The starting design is a 63-residue minibinder aimed at a DUF3010 domain-containing protein from Pseudomonadota.

Target sequence: MKVLGIEFSGNSLHYVLVEEGGEDFQVLQSNRLVLAETRSRDALIAFQNAMQTLYNATAPDRVAIKEKPESGRMKAGAAALKMEGITLANAPCPVEFISGARINQCTASRGVLPKYFEPALRAAVVALG

Starting binder: DDFDFDDISFSESDLEYIEKSAAPKGYAVIEYEDKDGDTWYLIFSLNEDTGKPFLVAAIEKDN

Here is the predicted structure of the unmutated complex.
Amino acid sequence: MKVLGIEFSGNSLHYVLVEEGGEDFQVLQSNRLVLAETRSRDALIAFQNAMQTLYNATAPDRVAIKEKPESGRMKAGAAALKMEGITLANAPCPVEFISGARINQCTASRGVLPKYFEPALRAAVVALG
Amino acid sequence: DDFDFDDISFSESDLEYIEKSAAPKGYAVIEYEDKDGDTWYLIFSLNEDTGKPFLVAAIEKDN
Repeated sequence: MKVLGIEFSGNSLHYVLVEEGGEDFQVLQSNRLVLAETRSRDALIAFQNAMQTLYNATAPDRVAIKEKPESGRMKAGAAALKMEGITLANAPCPVEFISGARINQCTASRGVLPKYFEPALRAAVVALG
Repeated sequence: DDFDFDDISFSESDLEYIEKSAAPKGYAVIEYEDKDGDTWYLIFSLNEDTGKPFLVAAIEKDN
């Protein structure tokens, strides 16, 4: 079972692809997609194609997205919301939103991954169950 | 493991090809082999101010 964990940060989508490996998990891939401009047709099309290419290359059984508030002090910015919309609309499998609380409670080790992949990793691990 | 967007260098003719490929649909997808032999899909958008290619994703082809 493969889960694609996703976190939106600024104008980037951070992703970590994990696979269930017996008693634990394995990280298969990690990287980012960039939304170059929030009000550009071409930038949105490029991001959509990147998202479709990622889904096709990784073939996940589930997508797990770190939930961001849509209002308030910690609300998602315009780039994050537009990336989220494209991510959902193109998903080839079920999508689950993972609360920040569940991510914070997750004890999965990021190993050698940079810290900025930790939320996406934890979203994926939580969704593995 | 991570692909560094800043490590990619393209010739002037490569950039022209990418620009022409992206113009009709707003993006281009280029297959790329790095120096270690790993293969990638590189997705480009065009910068609306300069018209020059901008890398928006590097997706590993096989893992």

All structures and binding outcomes here are computed rather than measured. The binder's third strand runs alongside a target strand, with a backbone hydrogen bond between its Val56 and the target's Val34. Binder residues Tyr27, Tyr41, Ile43 and Ile59 rest against a target helix that presents Ile45, Ala46, Asn49, Ala50, Thr53 and Leu54. Each variant is built from, and compared with, the best design so far, called the parent.

Against the parent, Asn63Met likely ties on predicted binding. The binder's last residue gives up a hydrogen bond to the backbone of target Leu28, while still touching that residue and now also Gln29. Elsewhere, binder Phe5 meets target Arg32. The added packing may just offset the lost bond, and Asn63 stays.

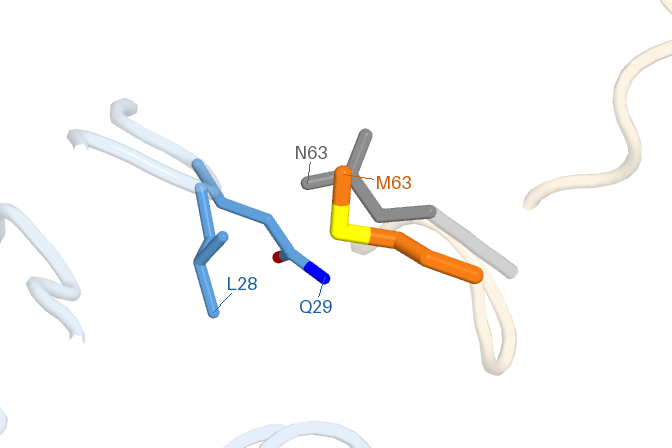
Asn63Met beside target Leu28 and Gln29, with the old side chain gray, the new one orange and target residues blue. Each close-up shows one of several predicted models, with close polar atoms joined by dashes; a bond that most other predictions lack is treated as absent in the text.

Ile43Leu is predicted to disfavor complex formation. On the binder's second strand, isoleucine sits against target Ala50 and Thr53, whereas the leucine variant has no reliable placement. The two side chains are equal in size, so shape may be the issue. Ile43 is kept.

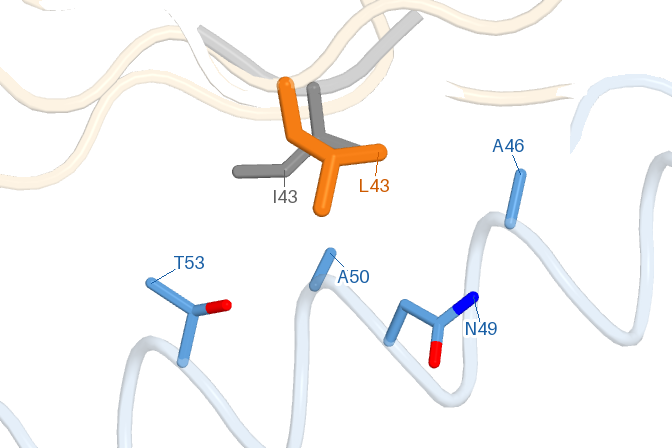
Ile43Leu opposite target Ala46, Asn49, Ala50 and Thr53.

All told, the Val56Ile/Asp62Met variant is expected to bind the target more strongly. Binder Ile56 keeps the backbone bond and packing with target Val34, and its extra carbon brings target Ala46 within reach. Loop residue Asp62 has no steady partner, but methionine settles against target Leu17, Leu28 and Thr58. Both substitutions add nonpolar contact, so either could be responsible. The pair is carried forward, although binder Ile59 loses touch with target Ala50, and binder Asn63 its packing against target Leu28.

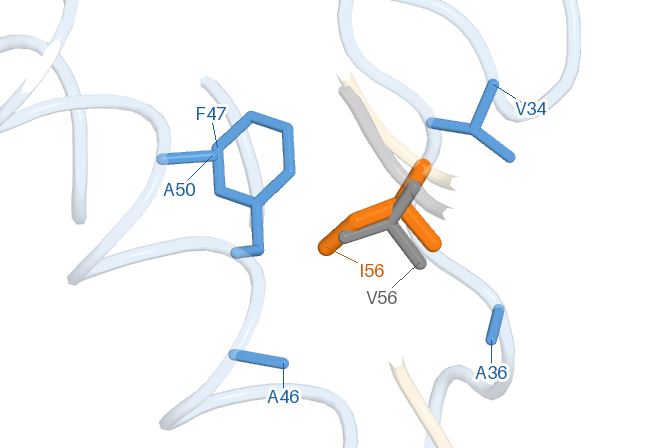
Val56Ile among target Val34, Ala36, Ala46, Phe47 and Ala50.

Let's talk about Asp2Tyr. It helps predicted binding to the target. Near the binder's N-terminus, aspartate only grazes target Gln29 and Ser30. Tyrosine lies against target Asn31 and Phe117 and hydrogen-bonds to Tyr116, while binder Asp1 gains a backbone bond with target Ser30. A ring with a polar tip seems well suited to this partly aromatic patch, and Tyr2 joins the parent.

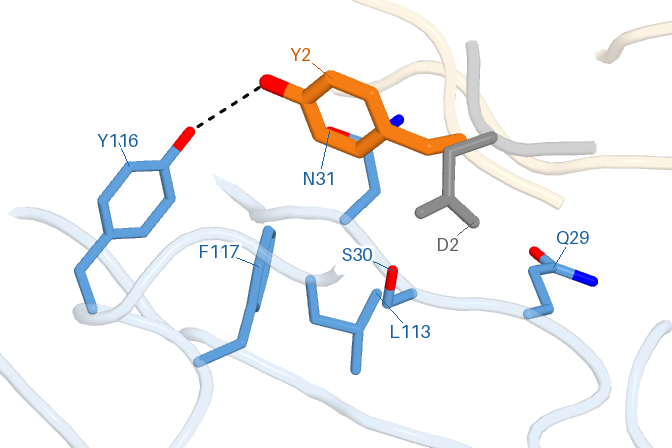
Asp2Tyr near target Gln29, Ser30, Asn31, Tyr116 and Phe117.

With Gly26Ala in place, modelled binding is much weaker than for the parent. This binder loop glycine skims target Asp42 and Ala46, and adding a methyl group leaves no convincing complex. There may be too little room, or the loop may need backbone angles that glycine adopts most easily. Gly26 stays.

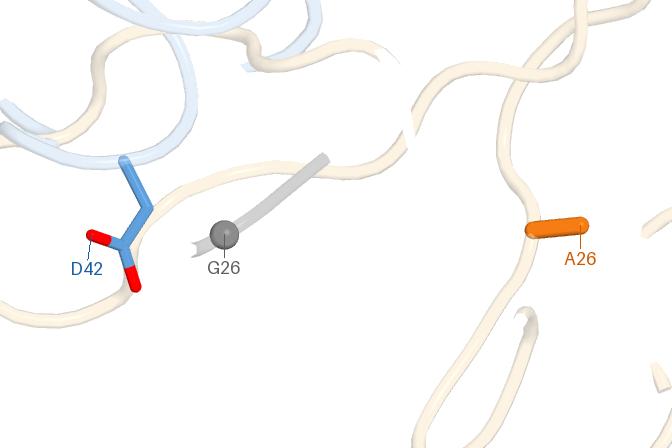
Gly26Ala laid onto the parent's pose, beside target Asp42.

Val29Arg/Met62Phe likely ties with the parent on computed binding. On the binder's first strand, Val29 hardly reaches target Asn49, while arginine touches and hydrogen-bonds to target Thr53. Meanwhile, Phe62 loses methionine's hold on target Leu17, Leu28 and Thr58 and merely brushes Gln29. A gain and a loss may cancel, or both may be small. Neither substitution is kept.

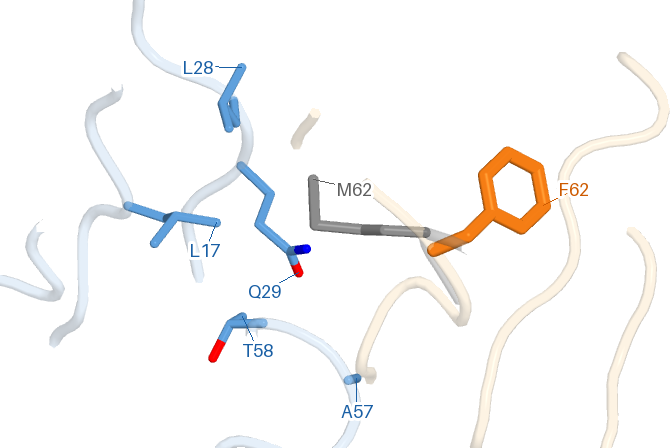
Met62Phe near target Leu17, Leu28, Gln29 and Thr58.

Val29Lys is expected to leave complex formation unaffected. Lysine also trades valine's faint contact with target Asn49 for a hydrogen bond to Thr53. That bond may only repay the cost of ordering a flexible side chain and displacing water, and the parent retains Val29.

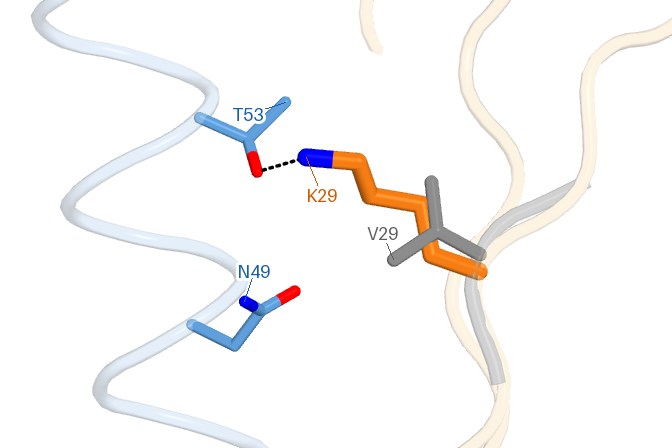
Val29Lys beside target Asn49 and Thr53.

Overall, the Ala58Asn variant is predicted to bind more weakly. This third-strand position keeps its backbone hydrogen bond to target Asn31 and adds another through its side chain. Elsewhere, however, binder Glu48 presses against the similarly charged target Glu37. That repulsion, or the cost of stripping water from an amide, could outweigh the new bond. Ala58 remains.

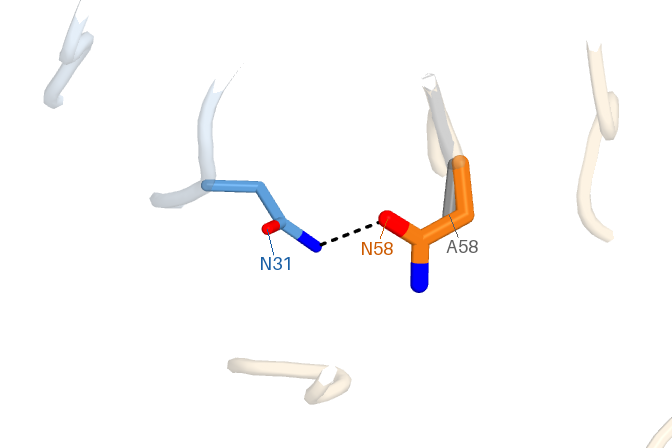
Ala58Asn next to target Asn31.

Now consider Ile59Tyr. It badly hurts predicted binding. From the binder's third strand, Ile59 contacts Leu33 on the target's strand and Thr53 and Leu54 on its helix. With tyrosine, the binder cannot be placed with confidence, suggesting that this nonpolar groove does not accommodate a long ring with a hydroxyl. The parent is unchanged.

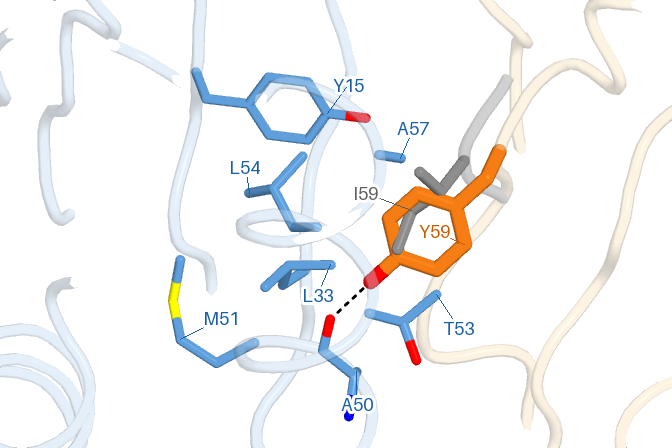
Ile59Tyr among target Tyr15, Leu33, Ala50, Thr53 and Leu54.

With Ile43Phe in place, computed binding is about the same as for the parent. The ring keeps isoleucine's contacts with target Ala50 and Thr53 and adds Asn49. Other contacts shuffle: binder Tyr2 gains target Pro114, and binder Ala57 replaces Ile59 against target Leu33. Binder Tyr27 slips off target Ile45, while binder Glu48 loses its bond to target Ser40 and nears Glu37. The bulk seems to fit without net benefit, so Ile43 stays.

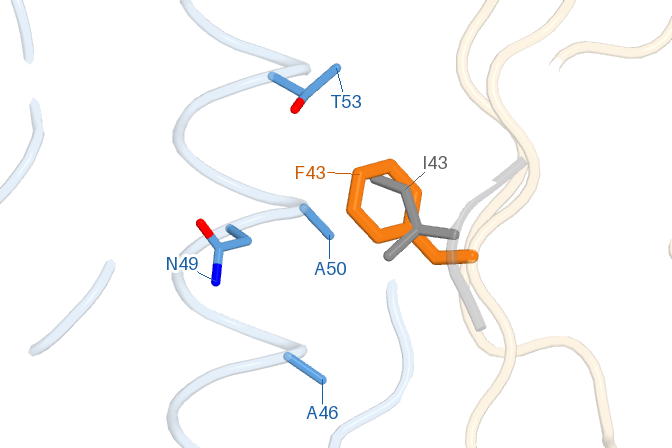
Ile43Phe facing target Ala46, Asn49, Ala50 and Thr53.

Against the parent, Asp1Gln/Ser45Ala likely wins on predicted binding. Binder Gln1 keeps the backbone pairing with target Ser30 and extends it to Leu28. On the second strand, Ser45 grazes target Ala43 and Ala46, and alanine grazes only Ala46. Binder Ala58 also gains a backbone hydrogen bond to target Tyr15. Longer pairing or a less polar surface near the helix could explain the gain, and both substitutions go forward.

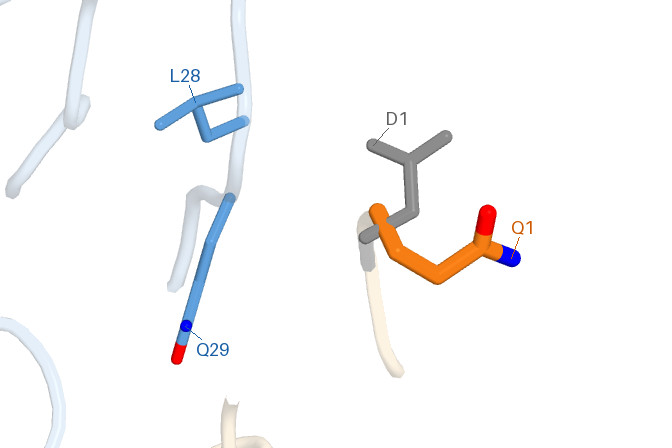
Asp1Gln alongside target Leu28 and Gln29.

Tyr27Trp/Ala57Glu is predicted to strongly disfavor complex formation. In the parent, first-strand Tyr27 covers target Ile45, Ala46 and Asn49, hydrogen-bonding to the last, while binder Ala57 lies close to target Arg32, Leu33 and Ala50. The variant has no dependable arrangement on the target and is dropped. The bigger ring, a charge near nonpolar residues, or both could be at fault.

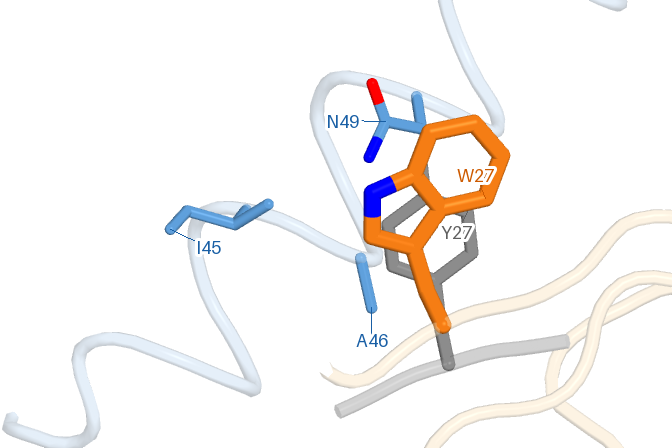
Tyr27Trp beside target Ile45, Ala46 and Asn49.

All told, the Phe5Leu/Ile59Gln variant is expected to bind far more weakly. The parent's loop residue Phe5 leans on target Arg32 and its Ile59 occupies the groove, but the variant's position is uncertain. A polar amide plausibly suits target Leu33 and Leu54 poorly, though losing the aromatic ring may also matter. Both substitutions are discarded.

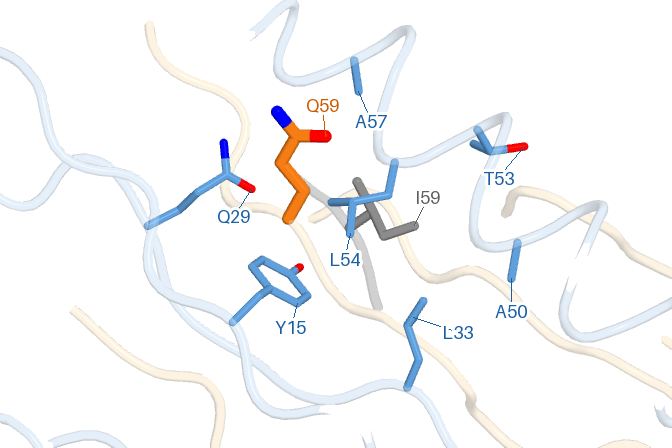
Ile59Gln among target Tyr15, Leu33, Thr53 and Leu54.

Let's turn to Gly26Glu/Ile56Arg. It sharply reduces modelled binding. Long, charged side chains replace both the binder glycine near target Asp42 and the isoleucine against target Val34 and Ala46, and no trustworthy complex emerges. Glutamate may repel the aspartate, and arginine may be hard to bury. Neither is retained.

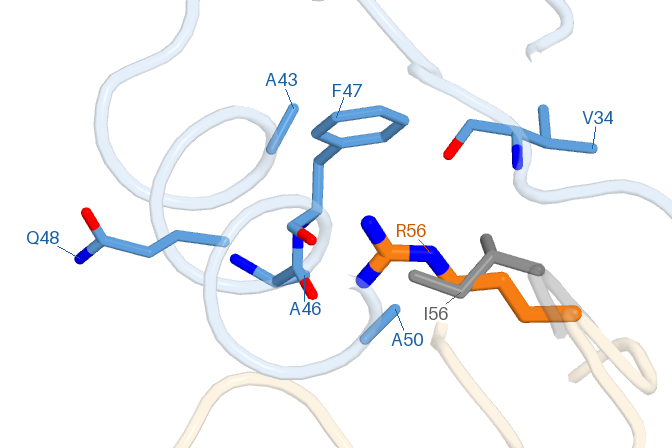
Ile56Arg laid onto the parent's pose, near target Val34, Ala43, Ala46 and Phe47.

With Gly26Tyr/Ile59Ser in place, predicted binding is far weaker than for the parent. The new contacts cannot be read reliably. Tyrosine could crowd the binder loop's approach to target Asp42 and Ala46, while small, polar serine could leave the groove at target Leu33, Thr53 and Leu54 underfilled. The parent stands.

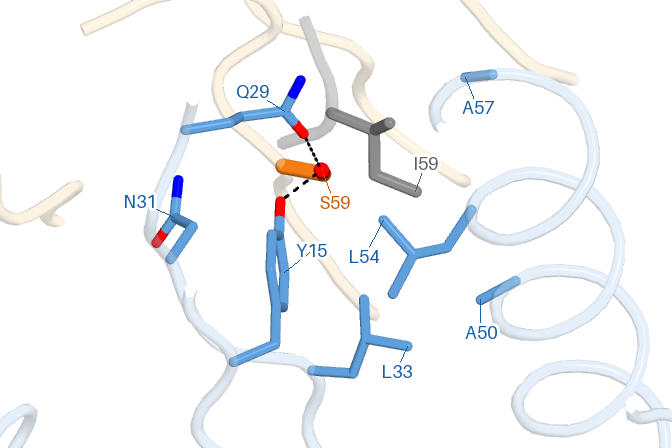
Ile59Ser near target Tyr15, Leu33, Ala50 and Leu54.

Against the parent, Tyr27Arg likely loses on computed binding. Arginine still touches target Ile45 and Ala46, but it no longer packs against Asn49, and the hydrogen bond to that residue now involves backbone. A flat ring probably covers this helix face better than a flexible chain does. Tyr27 is kept.

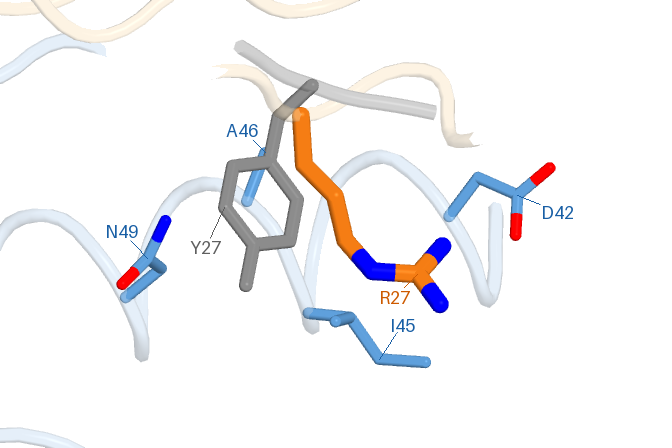
Tyr27Arg opposite target Asp42, Ile45, Ala46 and Asn49.

Glu60Leu is predicted to favor complex formation. At this third-strand position, both residues rest against target Gln29 and make a backbone hydrogen bond to it, so the contacts do not explain the gain. Removing a charge from a very acidic binder may help. Leu60 enters the parent.

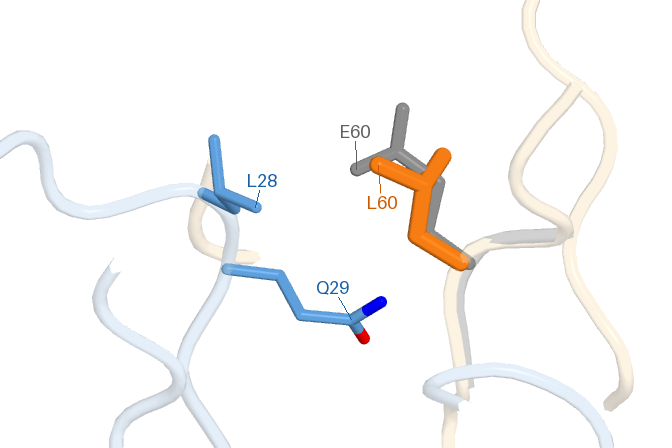
Glu60Leu beside target Leu28 and Gln29.

Taken as a whole, the Glu19Arg/Phe54Met variant is expected to bind much more weakly. Glu19, in the binder's helix, has no lasting target contact, while third-strand Phe54 sits on target Ala36. The variant finds no clear placement and is set aside. Loss of the ring is the more direct suspect, but the charge reversal could disturb the binder itself.

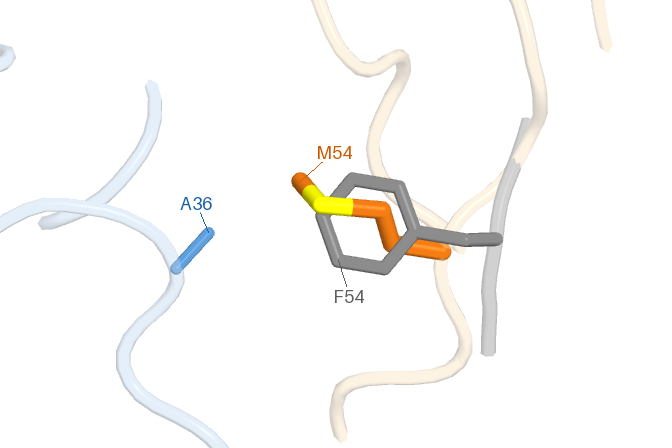
Phe54Met laid onto the parent's pose, next to target Ala36.

Let's talk about Ile43Gln/Met62Val. It greatly hurts predicted binding. Binder Gln43 keeps contact with target Ala50 but loses Thr53, and the shorter Val62 gives up target Leu17, Leu28 and Thr58. Binder Tyr27 also comes off target Ile45. Thinner nonpolar packing at separate sites probably accounts for the drop, and neither substitution is adopted.

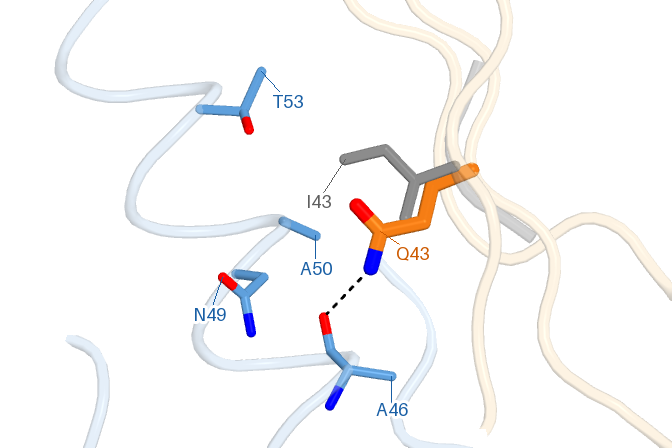
Ile43Gln facing target Ala46, Asn49, Ala50 and Thr53.

The best design overall carries Asp1Gln/Asp2Tyr/Ser45Ala/Val56Ile/Glu60Leu/Asp62Met. It has a confidently modelled interface and is predicted to bind far better than the start.

Final binder: QYFDFDDISFSESDLEYIEKSAAPKGYAVIEYEDKDGDTWYLIFALNEDTGKPFLIAAILKMN

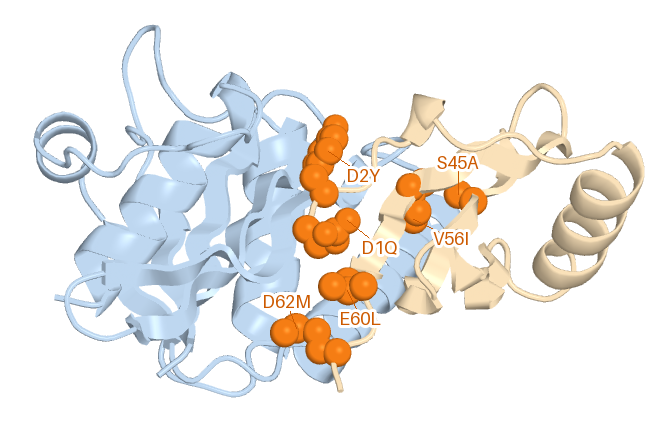
The final complex, with the target pale blue, the binder pale orange and the substituted side chains as orange spheres.

For this target, the predictions favor a binder that follows the strand from Leu28 to Val34 with backbone hydrogen bonds, here through binder positions 1, 3, 56, 58 and 60, and covers the neighboring surface with well-fitted nonpolar side chains. Isoleucines suit binder positions 56 and 59, between the target's strand and helix. Position 43 takes isoleucine or phenylalanine, though not leucine, and position 60 prefers leucine to glutamate. A flexible methionine at 62 reaches the patch around target Leu17 that phenylalanine and valine miss. Tyrosines at binder positions 2 and 27 combine ring packing with hydrogen bonds, to target Tyr116 and Asn49 respectively.

The predictions also favor keeping the binder's Gly26 and Ala58, and avoiding tyrosine at 59. Less certainly, because the evidence comes from paired substitutions, they argue against polar or charged residues at 43, 56, 57 and 59, and against giving up the binder's Phe5 or Phe54. An extra side-chain hydrogen bond alone, as at positions 29 and 58, brings no predicted gain.